# Fitting a minibinder to a DUF1735 protein

How does one small protein match exposed backbone, aromatic rings and scattered charges all at once? Backbone needs hydrogen-bond partners, nonpolar surface favors being covered, and charges are costly to bury unpaired. This site on a DUF1735 domain-containing protein from Bacteroidales poses all three problems to an 86-residue minibinder.

Target: MKAIAKQITTWLMIIFIFTSCGRDEFKPYDTPFIRIMKKELNSVTVSEAGNLIDEYLICLSSAPLSTPLEVTYSIEVGDGLTAGVDYEFLTPGNKVVFPTGVYDMPIRVRWIANPIDITKNNTMTITLVSTNNPDVVIGMPGPDHFQRQMVITKVKAND

Starting binder: DDSSSSYLRLGGSVEVQLGEDFYIRLSLYQDVEDPHRFWALIRYRGRHFLFEIKSSTTDPEIVLEKVIEILRKNPEKLRKFLEVLR

The predicted pose of the binder on its target:
């Protein structure tokens, strides 16, 4: 079944479901896009006292793609966090591949217990940069491309 | 451009029961610069479906309730739509 036929069918069904909404307009967004999140959030914290593996999900909203999607991301780490001391990336490199029919892929980070210096920048930012498919947009609609970035802040442990 | 804490703000996120064994997660985002514009994200079995909403109100609780009411009017049609797109 061709992707174009599925898209037209999708639009017709969505319009039919929402046609009784009065003056409010409901419009499907059928442009393929990616975003990054943890439990619907794009900004989260981890404790300085924790040893755990966290997953940050890259999520694909799209009709089925005919070829695997390669997503390139970048990592920025503030001066308060040191690799091998505060964190370790378990996902290698800076690319994630979505096989055909897959709609989420994790980036895995091991957080390592180590006291933070609150006077420093104790954040890690993972930013979605590009894909190998020009039809796939980065982030949700709007000028800031919402959820194109995941921000993780290492914070003081509870007393 | 990393403006104004984001052009979208989470206005609500709820799990919605639409039938026996039929649940979705509905997240509503409000456009900060055009508060009448909302984006509704439906998560179902790992898939994400996004809708733009232009509303007569700027109150996200009212919009969320309206969306839930719409989804509950025809749950079997919605279920078929969501399952066809797998």
């Amino acid at each position: 079944m061709k992707a174009i036929a599925k898209q037209i069918t999708t639009w017709l069904m969505i319009i039919f479901i929402f046609t009784s909404c009065g003056r409010d307009e409901f419009k499907p967004y059928d442009t393929p896009f990616i975003r990054i999140m943890k439990k619907e959030l794009n900004s989260v914290t981890v404790s300085e006292a924790g040893n755990l593996i966290d997953e940050y999900l890259i999520c694909l909203s799209s009709a089925p793609l005919s070829t695997p999607l390669e997503v390139t991301y970048s990592i920025e780490v503030g001066d308060g966090l040191t690799a091998g001391v505060d964190y370790e990336f378990l996902t290698p490199g800076n690319k994630v591949v979505f096989p055909t029919g897959v709609y989420d892929m994790p980036i895995r980070v091991r957080w390592i217990a180590n006291p933070i210096d609150i006077t420093k920048n104790n954040t890690m930012t993972i930013t979605l940069v590009s894909t190998n498919n020009p039809d796939v947009v980065i982030g949700m609609p709007g000028p800031d491309h919402f959820q194109r970035q995941m921000v993780i802040t290492k914070v003081k442990a509870n007393d | 451009d990393d403006s104004s804490s984001s052009y979208l703000r989470l206005g609500g996120s709820v799990e919605v029961q639409l039938g026996e064994d039929f649940y979705i997660r509905l997240s509503l985002y409000q456009d900060v610069e055009d508060p009448h514009r909302f984006w509704a994200l439906i998560r179902y079995r790992g898939r994400h479906f996004l809708f733009e909403i232009k509303s007569s109100t700027t109150d996200p609780e009212i919009v969320l309730e309206k969306v839930i009411e719409i989804l509950r009017k025809n749950p079997e049609k919605l279920r078929k739509f969501l399952e066809v797109l797998r």

Every structure and outcome here comes from computation, with no assay behind it. Each variant is compared with the working design, the best one so far.

## G46A

How would you describe the impact of G46A on binding?

Result: Negligible, the prediction says. Glycine and alanine in this binder loop both just graze target Y103 and D104. Binder R43 swaps its salt bridge from target E40 to D104. We keep glycine.

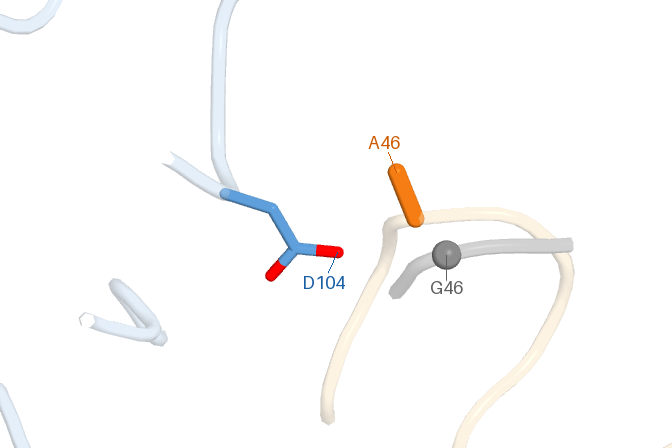
G46A beside target D104, with the old residue gray, the new one orange and the target blue. The close-ups each come from a single predicted structure, whose polar contacts are dashed; the description keeps to bonds found in a majority of the models.

## S55R and I70W

Consider S55R with I70W. Does the pair raise, lower or preserve binding?

Result: It preserves predicted binding. Binder loop residue R55 gains a salt bridge to target D24, but binder S56 and K66 lose their bonds to it. In the first helix, W70 retains target F26 while giving up F18 and C21. Gains and losses may cancel, and neither mutation stays.

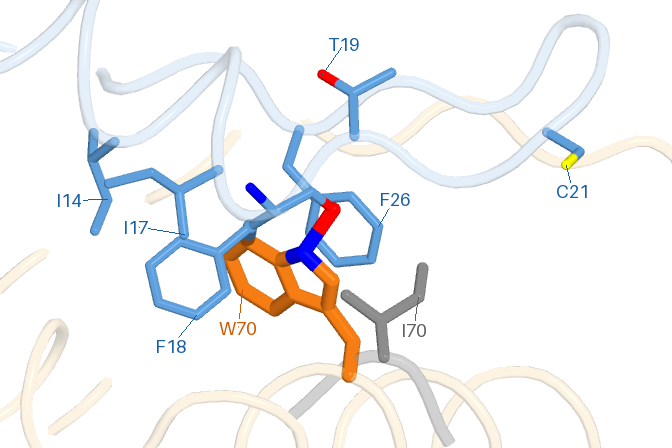
I70W with target residues including F18, C21 and F26.

## K77A and F81Y

Where does K77A with F81Y belong: stronger binder, weaker binder or no change?

Result: Stronger binder, as modelled. In the binder's second helix, alanine drops lysine's faint contacts with target M13, F16 and I17. Tyrosine keeps target T10 and exchanges M13 and I14 for P28, while binder Y29 gains a hydrogen bond to target R35. Either mutation could be responsible, and both enter the working design.

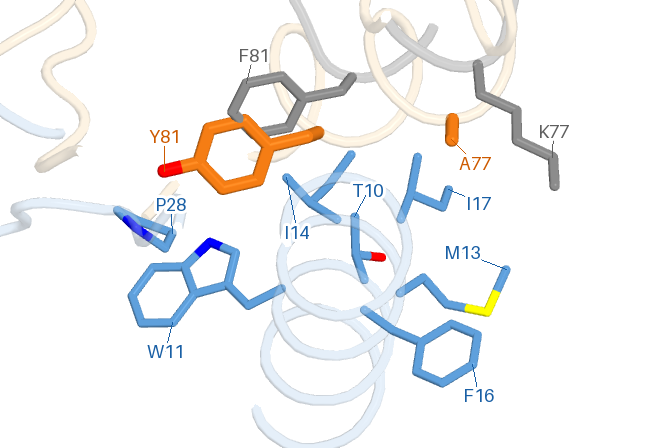
F81Y and K77A with target residues including T10, M13, I17 and P28.

## L85I

What impact does L85I have?

Result: Most likely none on predicted binding. At the end of the second helix, leucine skims target P64, and isoleucine skims S62 and A63 too. Such glancing contacts probably contribute little. Leucine remains.

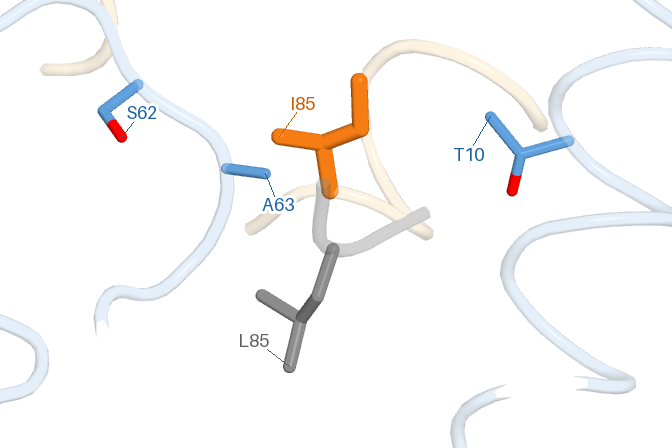
L85I near target T10, S62 and A63, with the old binder laid onto the new pose.

## K54H

Does K54H raise, lower or preserve binding?

Result: Preserves it, in the model. Both residues, on the binder's fourth strand, lie against target E25 and pair with its backbone. That hydrogen bond uses no side-chain atoms, which may explain the tolerance. We retain lysine.

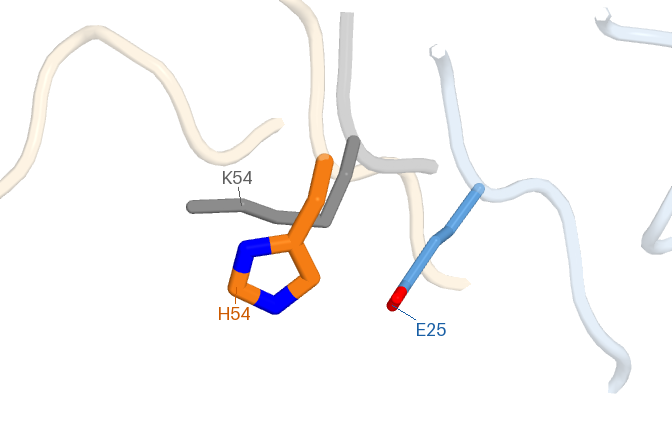
K54H beside target E25.

## V84A

Does V84A give a stronger binder, a weaker one or no change?

Result: A weaker one is predicted. Valine in the second helix only brushes target T10, and alanine has no lasting contact. Elsewhere, binder Y7 changes partners and binder L8 loses target M140. The small local loss does not readily explain the outcome. Valine stays.

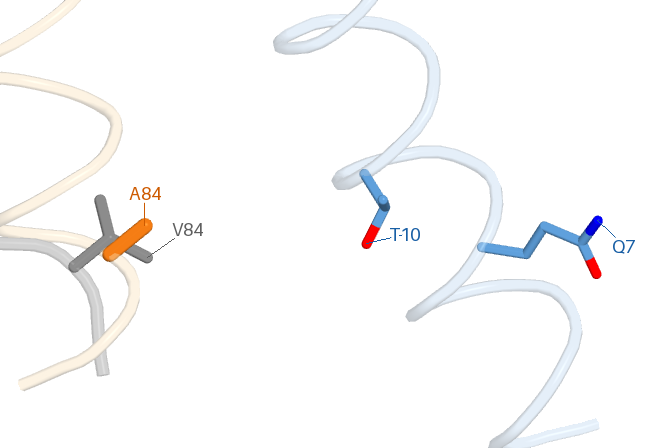
V84A with target Q7 and T10.

## I70L and A77F

How would you describe the effect of I70L with A77F?

Result: Positive, by prediction. Leucine in the first helix rests against target F26, as isoleucine does. Phenylalanine in the second lightly reaches target M13, where alanine has no stable partner, and binder V67 loses target F26. Extra nonpolar surface near the target helix may help, but these contacts offer no clear explanation. Both mutations carry forward.

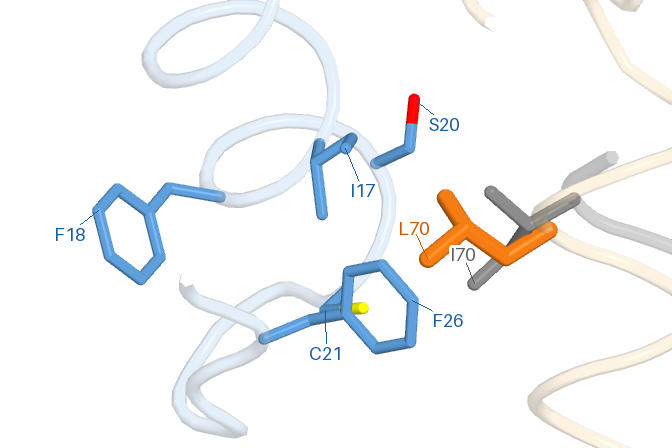
I70L with target residues including I17, C21 and F26.

## L41N and L70Y

Consider L41N with L70Y. Does binding rise, fall or hold?

Result: It is expected to hold. On the third strand, asparagine replaces leucine's packing against target R35 with a hydrogen bond. Tyrosine adds target I17 to its F26 contact, while binder L8 loses target M140. The new bond may only repay the cost of shedding water. Neither mutation is kept.

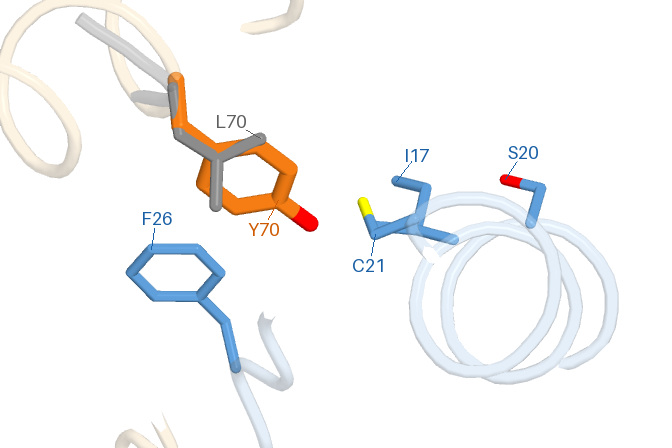
L70Y with target I17, S20, C21 and F26.

## S6N and F51Y

Which bin takes S6N with F51Y: stronger, weaker or unchanged?

Result: Far weaker, as computed. Asparagine loses serine's hydrogen bond from the binder's opening loop to target D144, and binder Y7 and L8 let go of target D144 and M140. On the fourth strand, tyrosine keeps phenylalanine's contacts with target F26, K27 and P28. The visible damage is around the loop, but burying a hydroxyl could also be costly. We discard both.

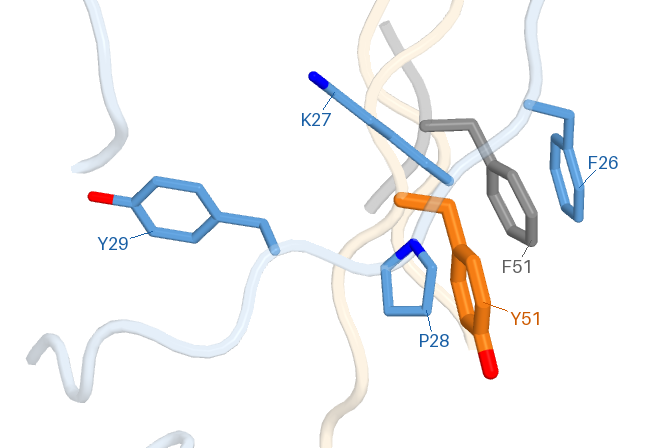
F51Y with target F26, K27, P28 and Y29.

## F51L

What is the impact of F51L?

Result: Negative for predicted binding. The binder's ring spans target F26, K27 and P28, whereas leucine reaches only P28. Binder K54 also stops resting against target E25. A broad, flat side chain appears to cover this stretch better, and phenylalanine stays.

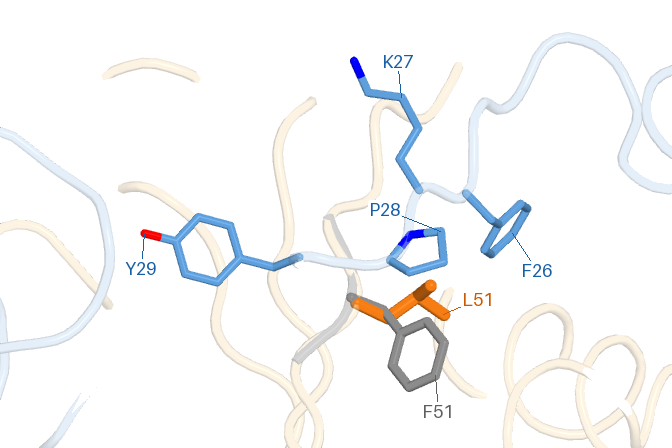
F51L alongside target F26 through Y29.

## R47P

Does R47P raise, lower or preserve binding?

Result: Lowers it sharply, in the model. Proline still meets target Y103 but loses arginine's hydrogen bond to the backbone of target S62. Binder Y7 and L8 lose contacts too. With a constrained backbone and no amide hydrogen, proline may also distort the fourth strand. We keep arginine.

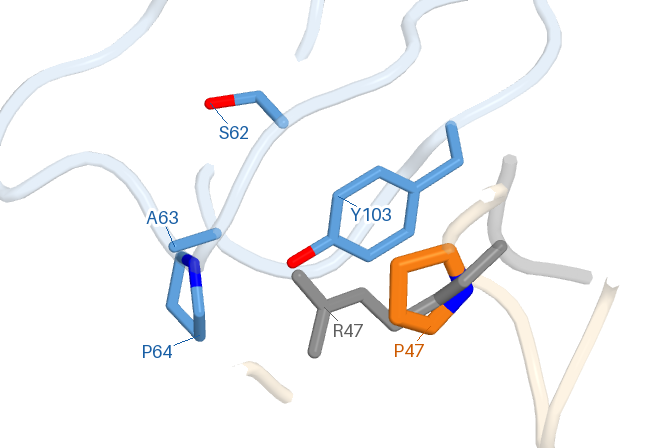
R47P with target S62, A63, P64 and Y103.

## H48Q

How would you sort H48Q: stronger binder, weaker binder or no change?

Result: Stronger binder, by prediction. This fourth-strand position keeps its contacts with target C59 and S61, adds L60, and moves a hydrogen bond from target D104 to R35. Binder R43 now pairs with target D104 instead of E40. Glutamine's flexible amide plausibly suits this polar network better than histidine's ring. It joins the working design.

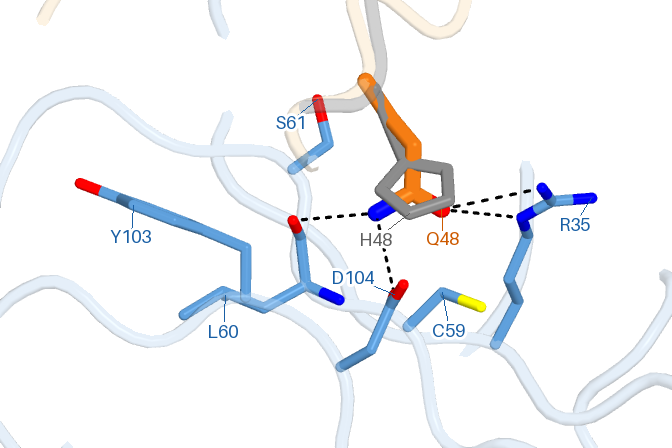
H48Q with target residues including R35, C59, L60, S61 and D104.

## S6K and L8Q

How do S6K and L8Q together affect binding?

Result: Negatively, the model suggests. Lysine loses the loop serine's slight contact with target D144 and F146. On the first strand, glutamine gives up leucine's hold on target M140 and F146. A polar amide probably suits that oily patch poorly, although neither mutation is tested alone. Both are dropped.

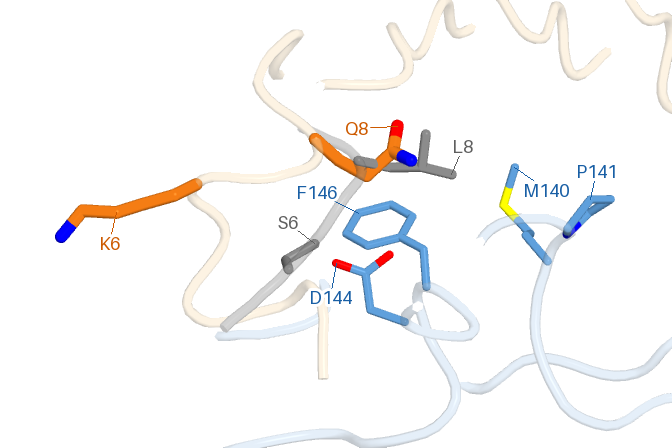
L8Q and S6K with target M140, P141, D144 and F146.

## V67L

Consider V67L. Is binding raised, lowered or preserved?

Result: Preserved, as computed. The longer side chain in the first helix turns a marginal contact with target F26 into a firm one, but binder L70 loses that ring. One contact seems simply to replace another. Valine remains.

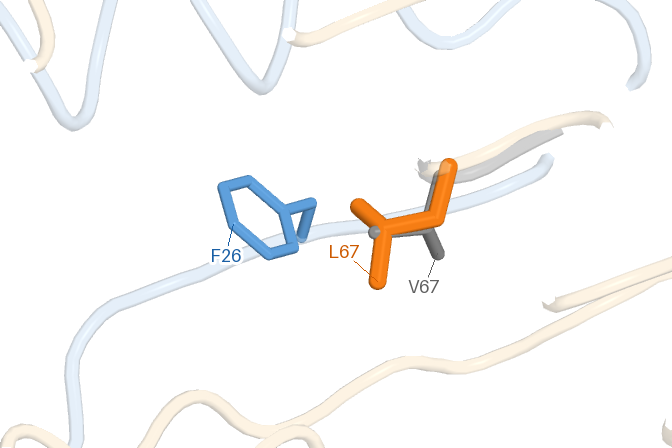
V67L beside target F26.

## E52I and Y81N

Is the variant with E52I and Y81N stronger, weaker or unchanged?

Result: Much weaker in predicted binding. Isoleucine maintains the fourth strand's backbone bond to target K27, while its side chain shifts from target K27 to Y29. Asparagine loses tyrosine's contacts with target T10 and P28 and its hydrogen bond to target D30. Losing the ring is the likelier cause, though the pair cannot prove it. We keep neither.

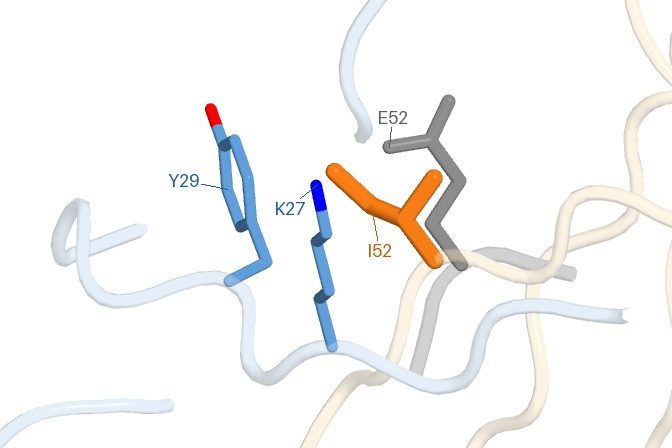
E52I with target K27 and Y29.

## R47L and F51R

What impact would you expect from R47L with F51R?

Result: Negative, as modelled. On the fourth strand, leucine retains target Y103 but cannot replace arginine's hydrogen bond to target S62. Binder R51 keeps target P28 and loses F26 and K27, just as in F51L. Both losses may contribute, and the working design stands.

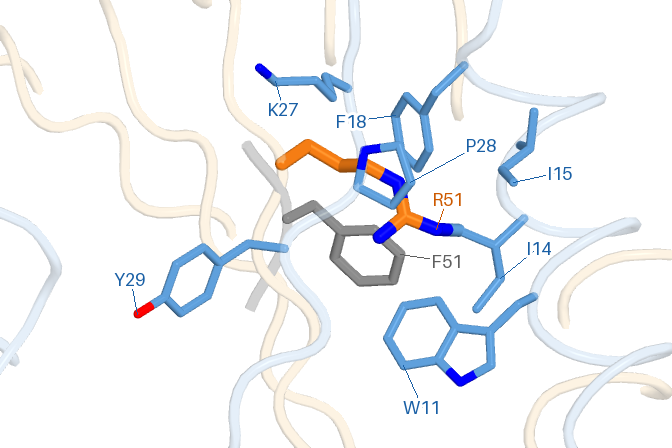
F51R with target residues including I14, F18, K27 and P28.

## The final design

The best design carries H48Q, I70L, K77F (by way of alanine) and F81Y. It is predicted to bind far better than the start, and its interface is modelled with confidence.

Final binder: DDSSSSYLRLGGSVEVQLGEDFYIRLSLYQDVEDPHRFWALIRYRGRQFLFEIKSSTTDPEIVLEKVIELLRKNPEFLRKYLEVLR

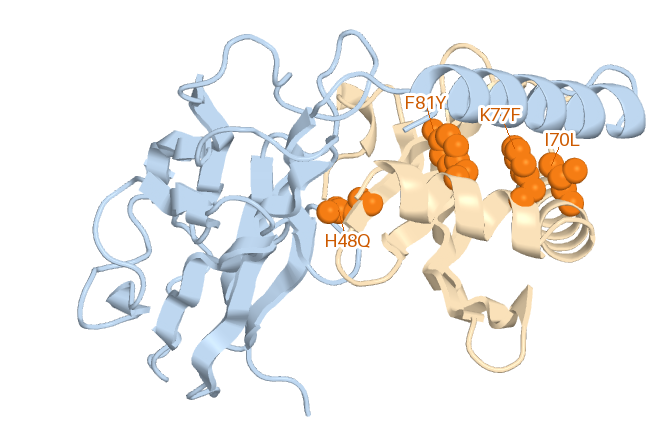
The final complex, with the target pale blue, the binder pale orange and side chains that differ from the start as orange spheres.

## What does this target want?

The predictions favor a binder strand whose backbone, at L50, E52 and K54, pairs with target Y29, K27 and E25. Along that strand, they favor phenylalanine at 51 to cover target F26 through P28, glutamine at 48 to bond with target R35, and arginine at 47 to reach the backbone of target S62.

Around the strand, the favored design sets nonpolar side chains against nonpolar patches: binder L8 on target M140 and F146, and binder L70 and F77 across target M13, I17 and F26. Binder Y81 offers a ring to target T10 and P28 and a hydroxyl to D30. These preferences come from paired mutations and are less certain.

The predictions argue against proline at binder position 47, leucine at 51 and alanine at 84. More tentatively, they disfavor added polarity at 8 or 51, a small polar residue at 81, and replacing serine at 6.